# Nanobody designs against a Bacillales GCN5 family acetyltransferase

Target sequence: MKIRMGTIEDVTSIAQVHVASWQTTYKGIISDDYLNNLSVESRLNNWNGVFQNPKPDHAVIVVENDDGAIVGFTHGGKCRSEQYNFDSEVYSIYLLKEYQGQGYGKALFSTLINHLKLHNYHSCMLWVLADNSAKAFYSSLGGKIFAEKDIQIGNDILKELAFGWDELV

Starting nanobody, numbered sequentially like the target: EVQLVESGGGLVQPGGSLRLSCTASGMFSSDSVRGWYRQAPGNQRELAATISRRGRTKYADSVKGRFTISRDKNTVYLQMNSLKPEDTAVYYCHLEPYRSAPDDDFYWGQGTQVTVSS

This is the structural model for those sequences.
Amino acid sequence: MKIRMGTIEDVTSIAQVHVASWQTTYKGIISDDYLNNLSVESRLNNWNGVFQNPKPDHAVIVVENDDGAIVGFTHGGKCRSEQYNFDSEVYSIYLLKEYQGQGYGKALFSTLINHLKLHNYHSCMLWVLADNSAKAFYSSLGGKIFAEKDIQIGNDILKELAFGWDELV
Amino acid sequence: EVQLVESGGGLVQPGGSLRLSCTASGMFSSDSVRGWYRQAPGNQRELAATISRRGRTKYADSVKGRFTISRDKNTVYLQMNSLKPEDTAVYYCHLEPYRSAPDDDFYWGQGTQVTVSS
């Protein structure tokens, strides 16, 4: 596997991975109707905007398989919330299903954390759906649950958990 | 899924005014930061104005005193006065939710063209 900074040439691949990973990760958690109506075009527009407004302390990081195909990504930067005492945030981290459980997620996370450290961030948080098995992954990385909220996705109300790292290691 | 729809762009003479609006649909956090960015050909998107959940505004130096950002429910506005040819750009609505839930990503509109020429 190869980990690198994403570029604007990656926008289509990132958008495709984003939608495909949602459809597998959230199957049985988010309604099939919601997942089947996700738009690659909408995600492509949003990612194009992200790459057209680059911020040095933020990062979009991609992972390639041995064939050079993008199979996962992460996006992170400055914490968006003023309510909590964390200075950075993982906005998203997603992998295609067939590449999960093989160390790719840890590689993406660690690379993003190193970027945040280099840009003088000292702590990090993220949100994850309570029913998402990735909770175990974040716990294994030393994250601690510190908050929860309800969120509406389509017609469903779901619970989110916030994980925090008081110190980036 | 959050969608942003811009309106109010157009052609205007130097010194004129325009009011842009952007309506957000879908479910997103009330803590979202809203903004207007602009992109001239060959450039990256650059900040014009933002407004936080607490109502704090931030402006690019090039537009201070001429542009005013405001918000009302799911709509954010940009009042643009004393327009100059250098304000010519595609203006993009931006929504930055404070949460990283599955559909809480950084959101951009499709853009609305503002052209200032005599």

All structures and binding outcomes here came from computational prediction, not measurement.

## Design 1: S100R

Incorporating S100R in CDR3 was predicted to reduce affinity. Serine had only grazed target R80, E89, W127 and E160, and arginine made similarly marginal contacts, with no salt bridge. Its positive charge may have been unwelcome near R80. The starting sequence remained the working design.

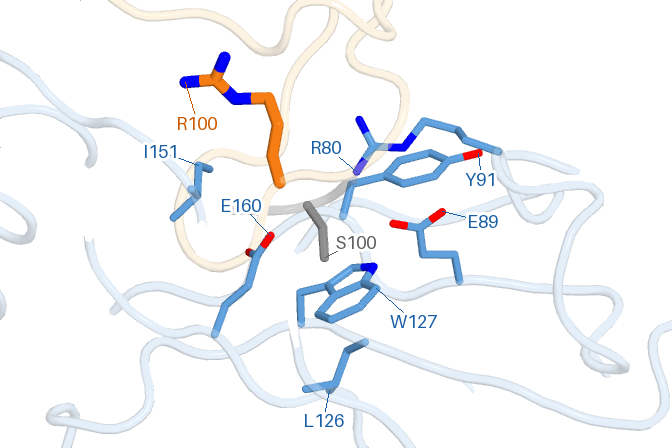
S100R near target R80, W127 and E160, with the old side chain gray, the new one orange and target residues blue. These views use one predicted model apiece and draw its polar contacts as dashes; a bond that most other predictions lack is treated as absent in the text.

## Design 2: R99I

The modeled complex suggested that R99I, also in CDR3, loosened binding. Arginine had lain against target K149, like charge beside like charge. Isoleucine removed that pairing and packed on W127 and K149, so the contacts did not explain the decline. The mutation was dropped.

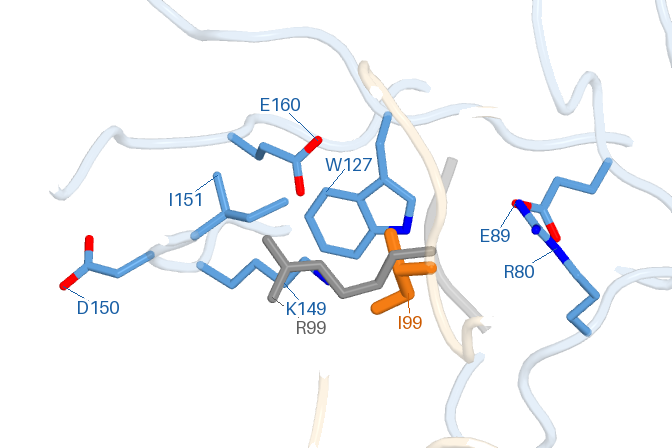
R99I beside target W127 and K149.

## Design 3: F106A

The F106A variant was predicted to leave the nanobody far less able to bind. This CDR3 phenylalanine had packed against target V50, H75, R80 and Y91, whereas alanine merely brushed N46. Removing the ring probably left a pocket unfilled, and F106 was retained.

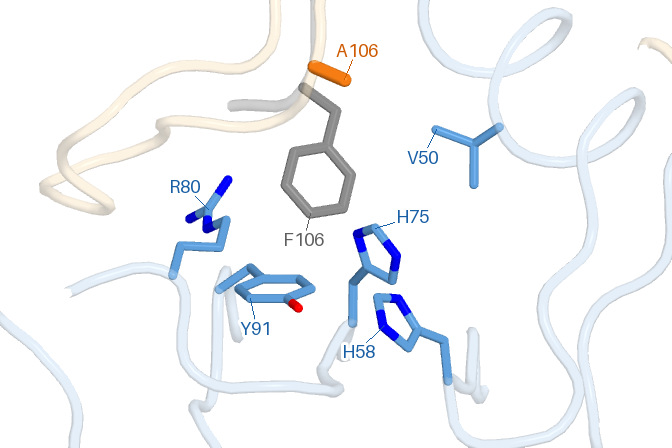
F106A among target V50, H75, R80 and Y91.

## Design 4: S100Y

Incorporating S100Y was expected to leave affinity about the same. Tyrosine only skimmed target R80, so its ring found no more of a packing partner than serine had. The working design was unchanged.

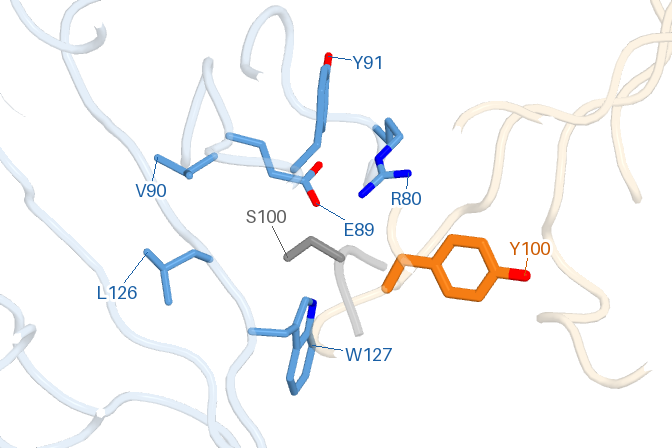
S100Y near target R80, E89 and W127.

## Design 5: D105L

The modeled complex suggested that D105L in CDR3 tightened binding. Aspartate had made only glancing contact with target H18, W47, H75 and R80. Leucine packed against H18 and R43, and neighboring binder D104 gained a hydrogen bond to target Y94. A nonpolar side chain plausibly suited this spot better than a poorly paired charge. This became the working design.

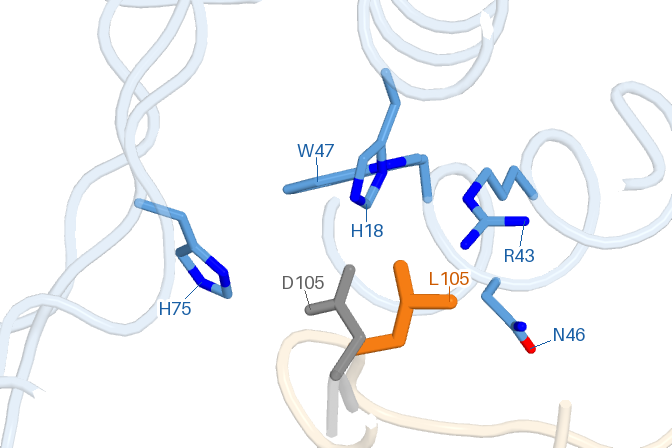
D105L with target H18, R43 and W47.

## Design 6: Y98H

The Y98H variant was predicted to bind about as well as the working design. The CDR3 tyrosine had rested on target S81, and histidine rested on R80 and S81. Either ring seemed adequate against this polar loop, and Y98 stayed.

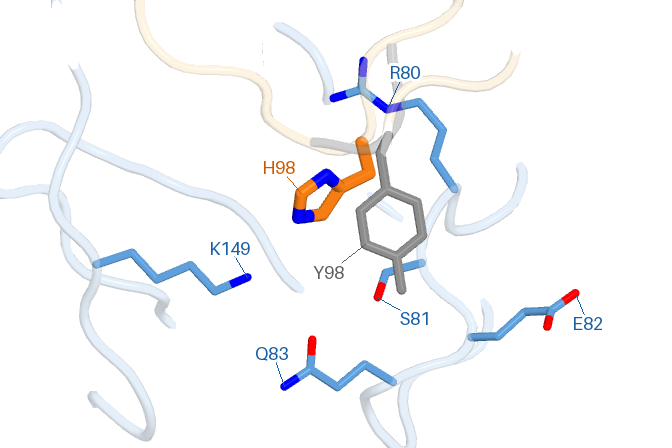
Y98H beside target R80 and S81.

## Design 7: R99K

Incorporating R99K made little difference to predicted affinity. Arginine had hydrogen-bonded to target Q83 and packed on W127 and K149, while lysine only grazed K149. The lost contacts may have been offset by less repulsion from K149. The mutation was not kept.

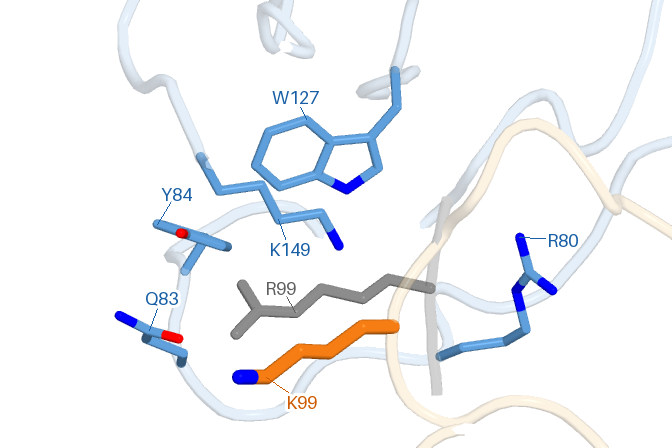
R99K near target Q83, W127 and K149.

## Design 8: A101F

The modeled complex suggested that A101F in CDR3 left binding essentially unchanged. Alanine had lightly touched target I151 and E160, whereas phenylalanine packed against those residues and W22, Y26, L129 and I153. The contacts did not explain why this added packing brought no benefit. A101 stayed.

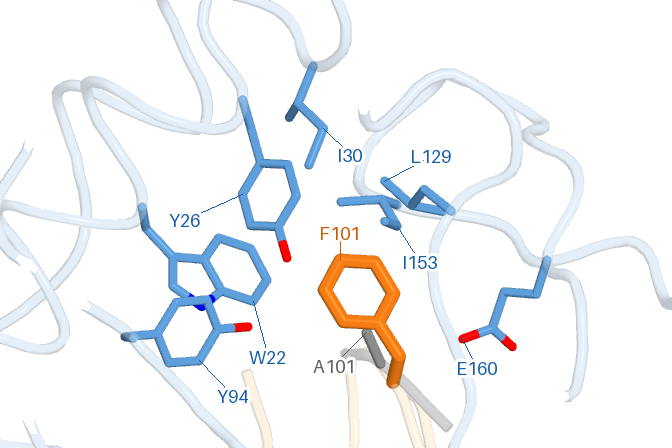
A101F among target W22, Y26, L129 and I153.

## Design 9: P102N

The P102N variant was expected to be about equally able to bind. The CDR3 proline had packed on target W22 and I153, and asparagine added L129. A polar amide probably gained little from such hydrophobic neighbors. The mutation was set aside.

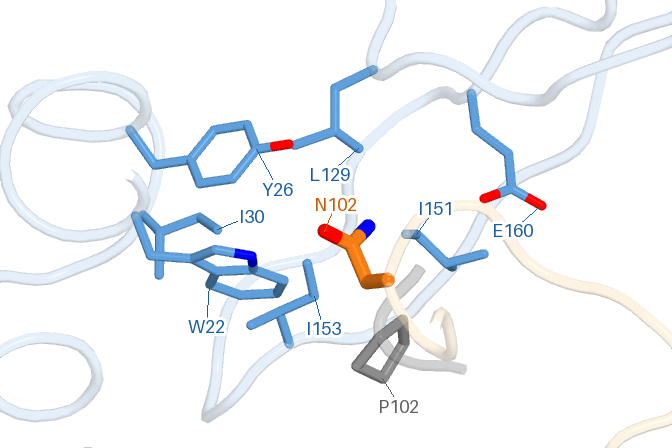
P102N with target W22, L129 and I153.

## Design 10: R99G

Incorporating R99G was predicted to boost affinity. Glycine gave up arginine's contacts with target Q83 and W127, and replaced the like-charge pairing at K149 with a backbone hydrogen bond. Binder A101 gained packing on target V128 and L129, and binder F106 on target H58.

Since isoleucine had also removed the charge yet fared worse, glycine's small size or flexibility probably helped the loop settle. The working design now carried D105L and R99G.

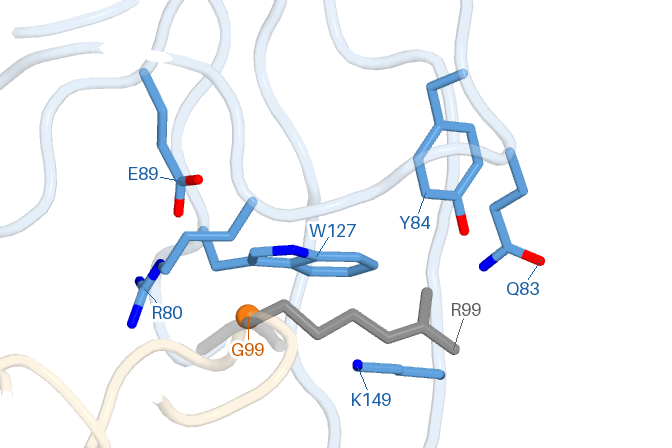
R99G near target Q83, W127 and K149.

## Design 11: Y107Q

The modeled complex suggested that Y107Q in CDR3 loosened binding. Glutamine hydrogen-bonded to target N46, which tyrosine had only brushed. However, binder R56 lost its salt bridge to target E82, binder P102 its packing on target I151, and binder D103 its backbone bond to target R80. Tyrosine may have supported the loop's shape, and it was retained.

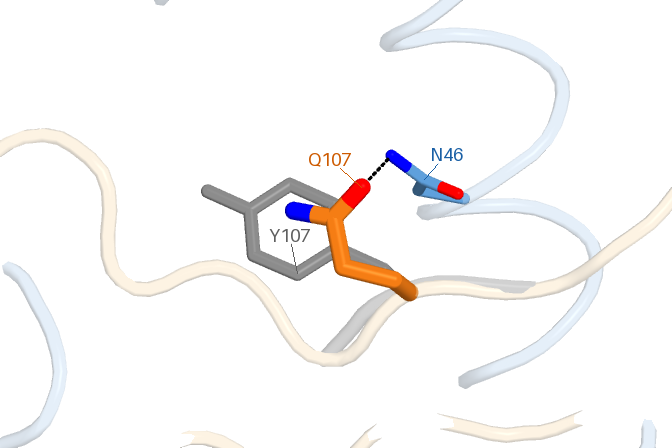
Y107Q beside target N46.

## Design 12: P97D

The P97D variant was predicted to be less able to bind. The backbone of this CDR3 proline had hydrogen-bonded to target R80, but aspartate scarcely reached R80 despite its opposite charge. Binder P102 gained contacts with target Y26 and Y94, while binder A101 left target W127 and V128, and the R56 salt bridge was lost. Proline's rigidity likely helped position the loop, and P97 stayed.

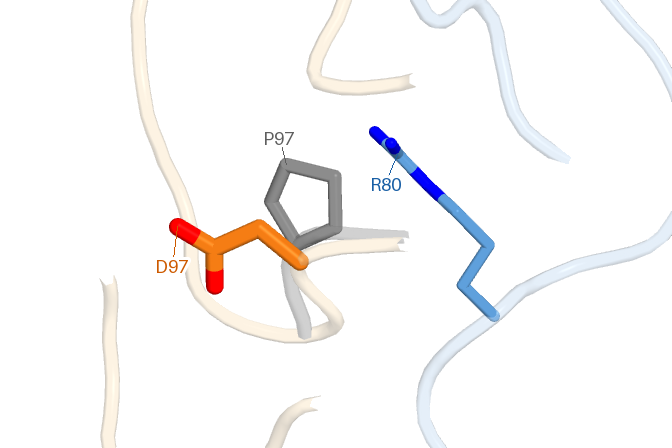
P97D beside target R80.

## Design 13: D104Y

Incorporating D104Y in CDR3 was predicted to reduce affinity sharply. Aspartate had hydrogen-bonded to target H18, W22 and Y94. Tyrosine lost those bonds, instead packing on I151 and making a backbone bond to R80. Its bulky ring apparently could not occupy the carboxylate's site. The mutation was dropped.

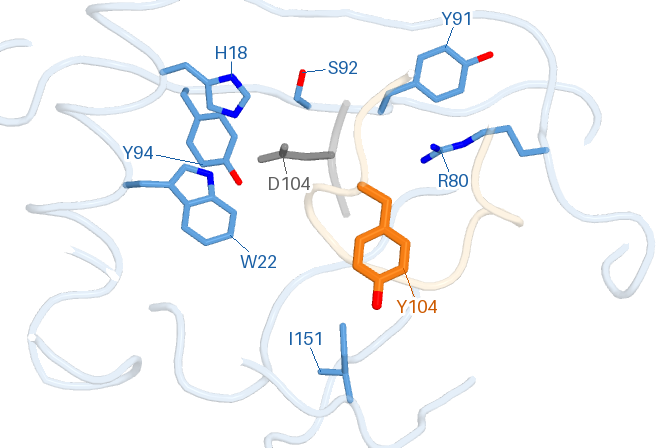
D104Y with target H18, W22, R80, Y94 and I151.

## Design 14: D104P

The modeled complex suggested that D104P greatly loosened binding. Proline packed on target R80 and Y91, but its side chain could not accept hydrogen bonds from H18, W22 or Y94. Both replacements had sacrificed this network, pointing to it as the main cost. D104 was retained.

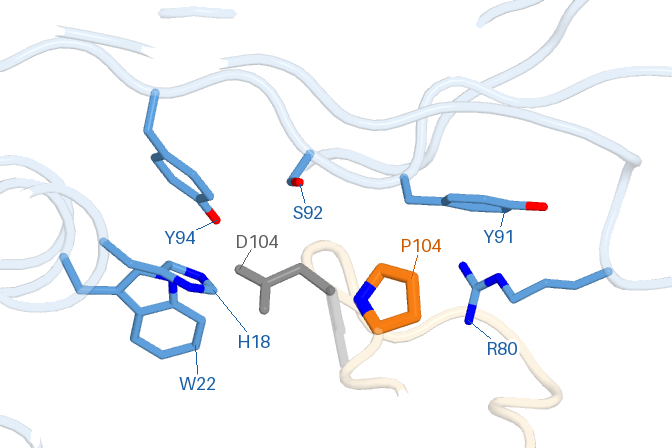
D104P with target H18, W22, R80, Y91 and Y94.

## Design 15: P102L

The P102L variant was predicted to be better able to bind. Proline had packed on target W22, I151 and I153. Leucine gave up I153 but kept the others and reached Y26, I30 and L129. Its branched, nonpolar side chain probably filled this hydrophobic patch better than proline or asparagine. P102L joined D105L and R99G in the working design.

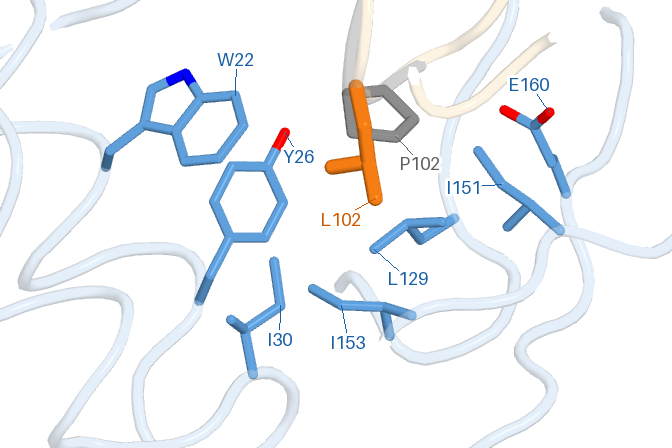
P102L among target W22, Y26, I30, L129 and I151.

## Design 16: S100I

Incorporating S100I was not expected to alter affinity appreciably. Serine by now hydrogen-bonded to target E160, while isoleucine only skirted R80, W127, K149 and E160. The neutral outcome suggested that this bond was dispensable. S100 stayed.

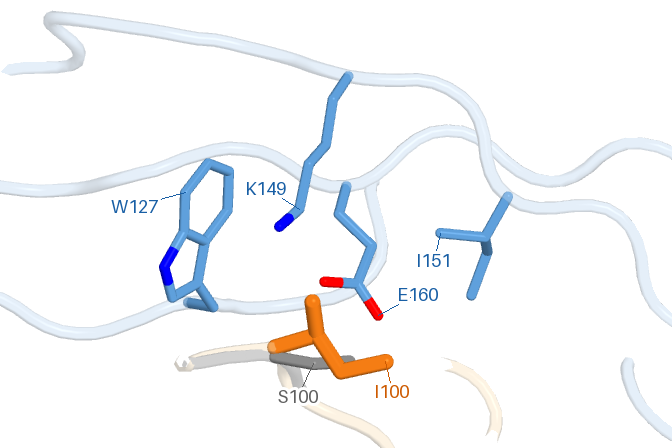
S100I near target W127, K149 and E160.

## Design 17: Y98W

The modeled complex suggested that Y98W left binding about the same. Both rings packed on target S81 and Q83, and the hydrogen bond simply moved from Q83 to S81. This loop again seemed indifferent to ring size, and the working design was unchanged.

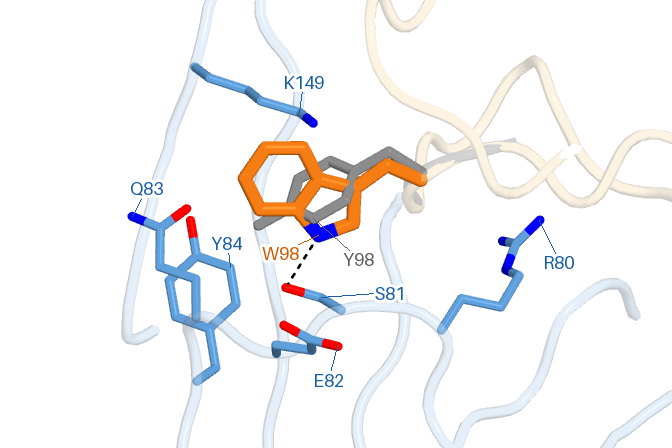
Y98W beside target S81 and Q83.

## The final design

The best design carried R99G, P102L and D105L, and was predicted to bind far better than the starting nanobody, with a confidently modeled interface.

Final sequence: EVQLVESGGGLVQPGGSLRLSCTASGMFSSDSVRGWYRQAPGNQRELAATISRRGRTKYADSVKGRFTISRDKNTVYLQMNSLKPEDTAVYYCHLEPYGSALDDLFYWGQGTQVTVSS

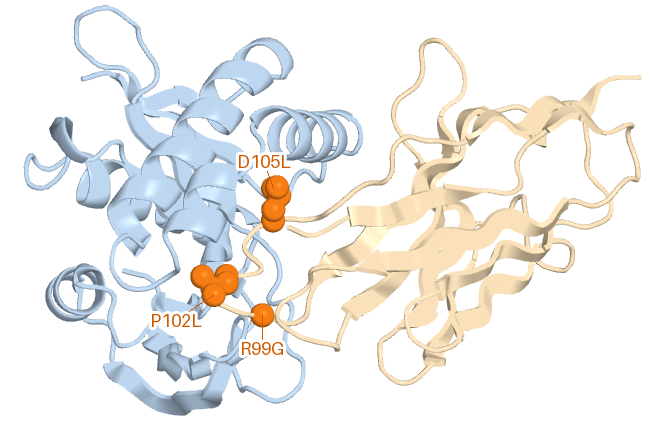
The whole final complex, with the target pale blue, the binder pale orange and side chains that differ from the start as orange spheres.

## What the target wants from a binder

The predictions favored a CDR3 anchored by an aspartate at 104, hydrogen-bonded to target H18, W22 and Y94, and a phenylalanine at 106, packed against target H58, R80 and Y91. They also favored leucine at 102, in the hydrophobic patch around target W22, Y26 and L129, and at 105, which ended up against target N46 and W47. Glycine at 99 allowed a backbone bond to target K149, while proline at 97 and tyrosine at 107 appeared to support the loop.

Outside CDR3, binder F28 packed on target Y34, I151 and I153. Framework residues E1, Y37, Q39, Q44, R45 and W108 also contacted the target, including a salt bridge from E1 to target R43. None of these was varied.

Other rings at 98, tyrosine or isoleucine at 100, and phenylalanine at 101 were tolerated without predicted gain. The predictions argued most strongly against replacing D104 or shrinking F106, and also against aspartate at 97, isoleucine at 99, arginine at 100 and glutamine at 107.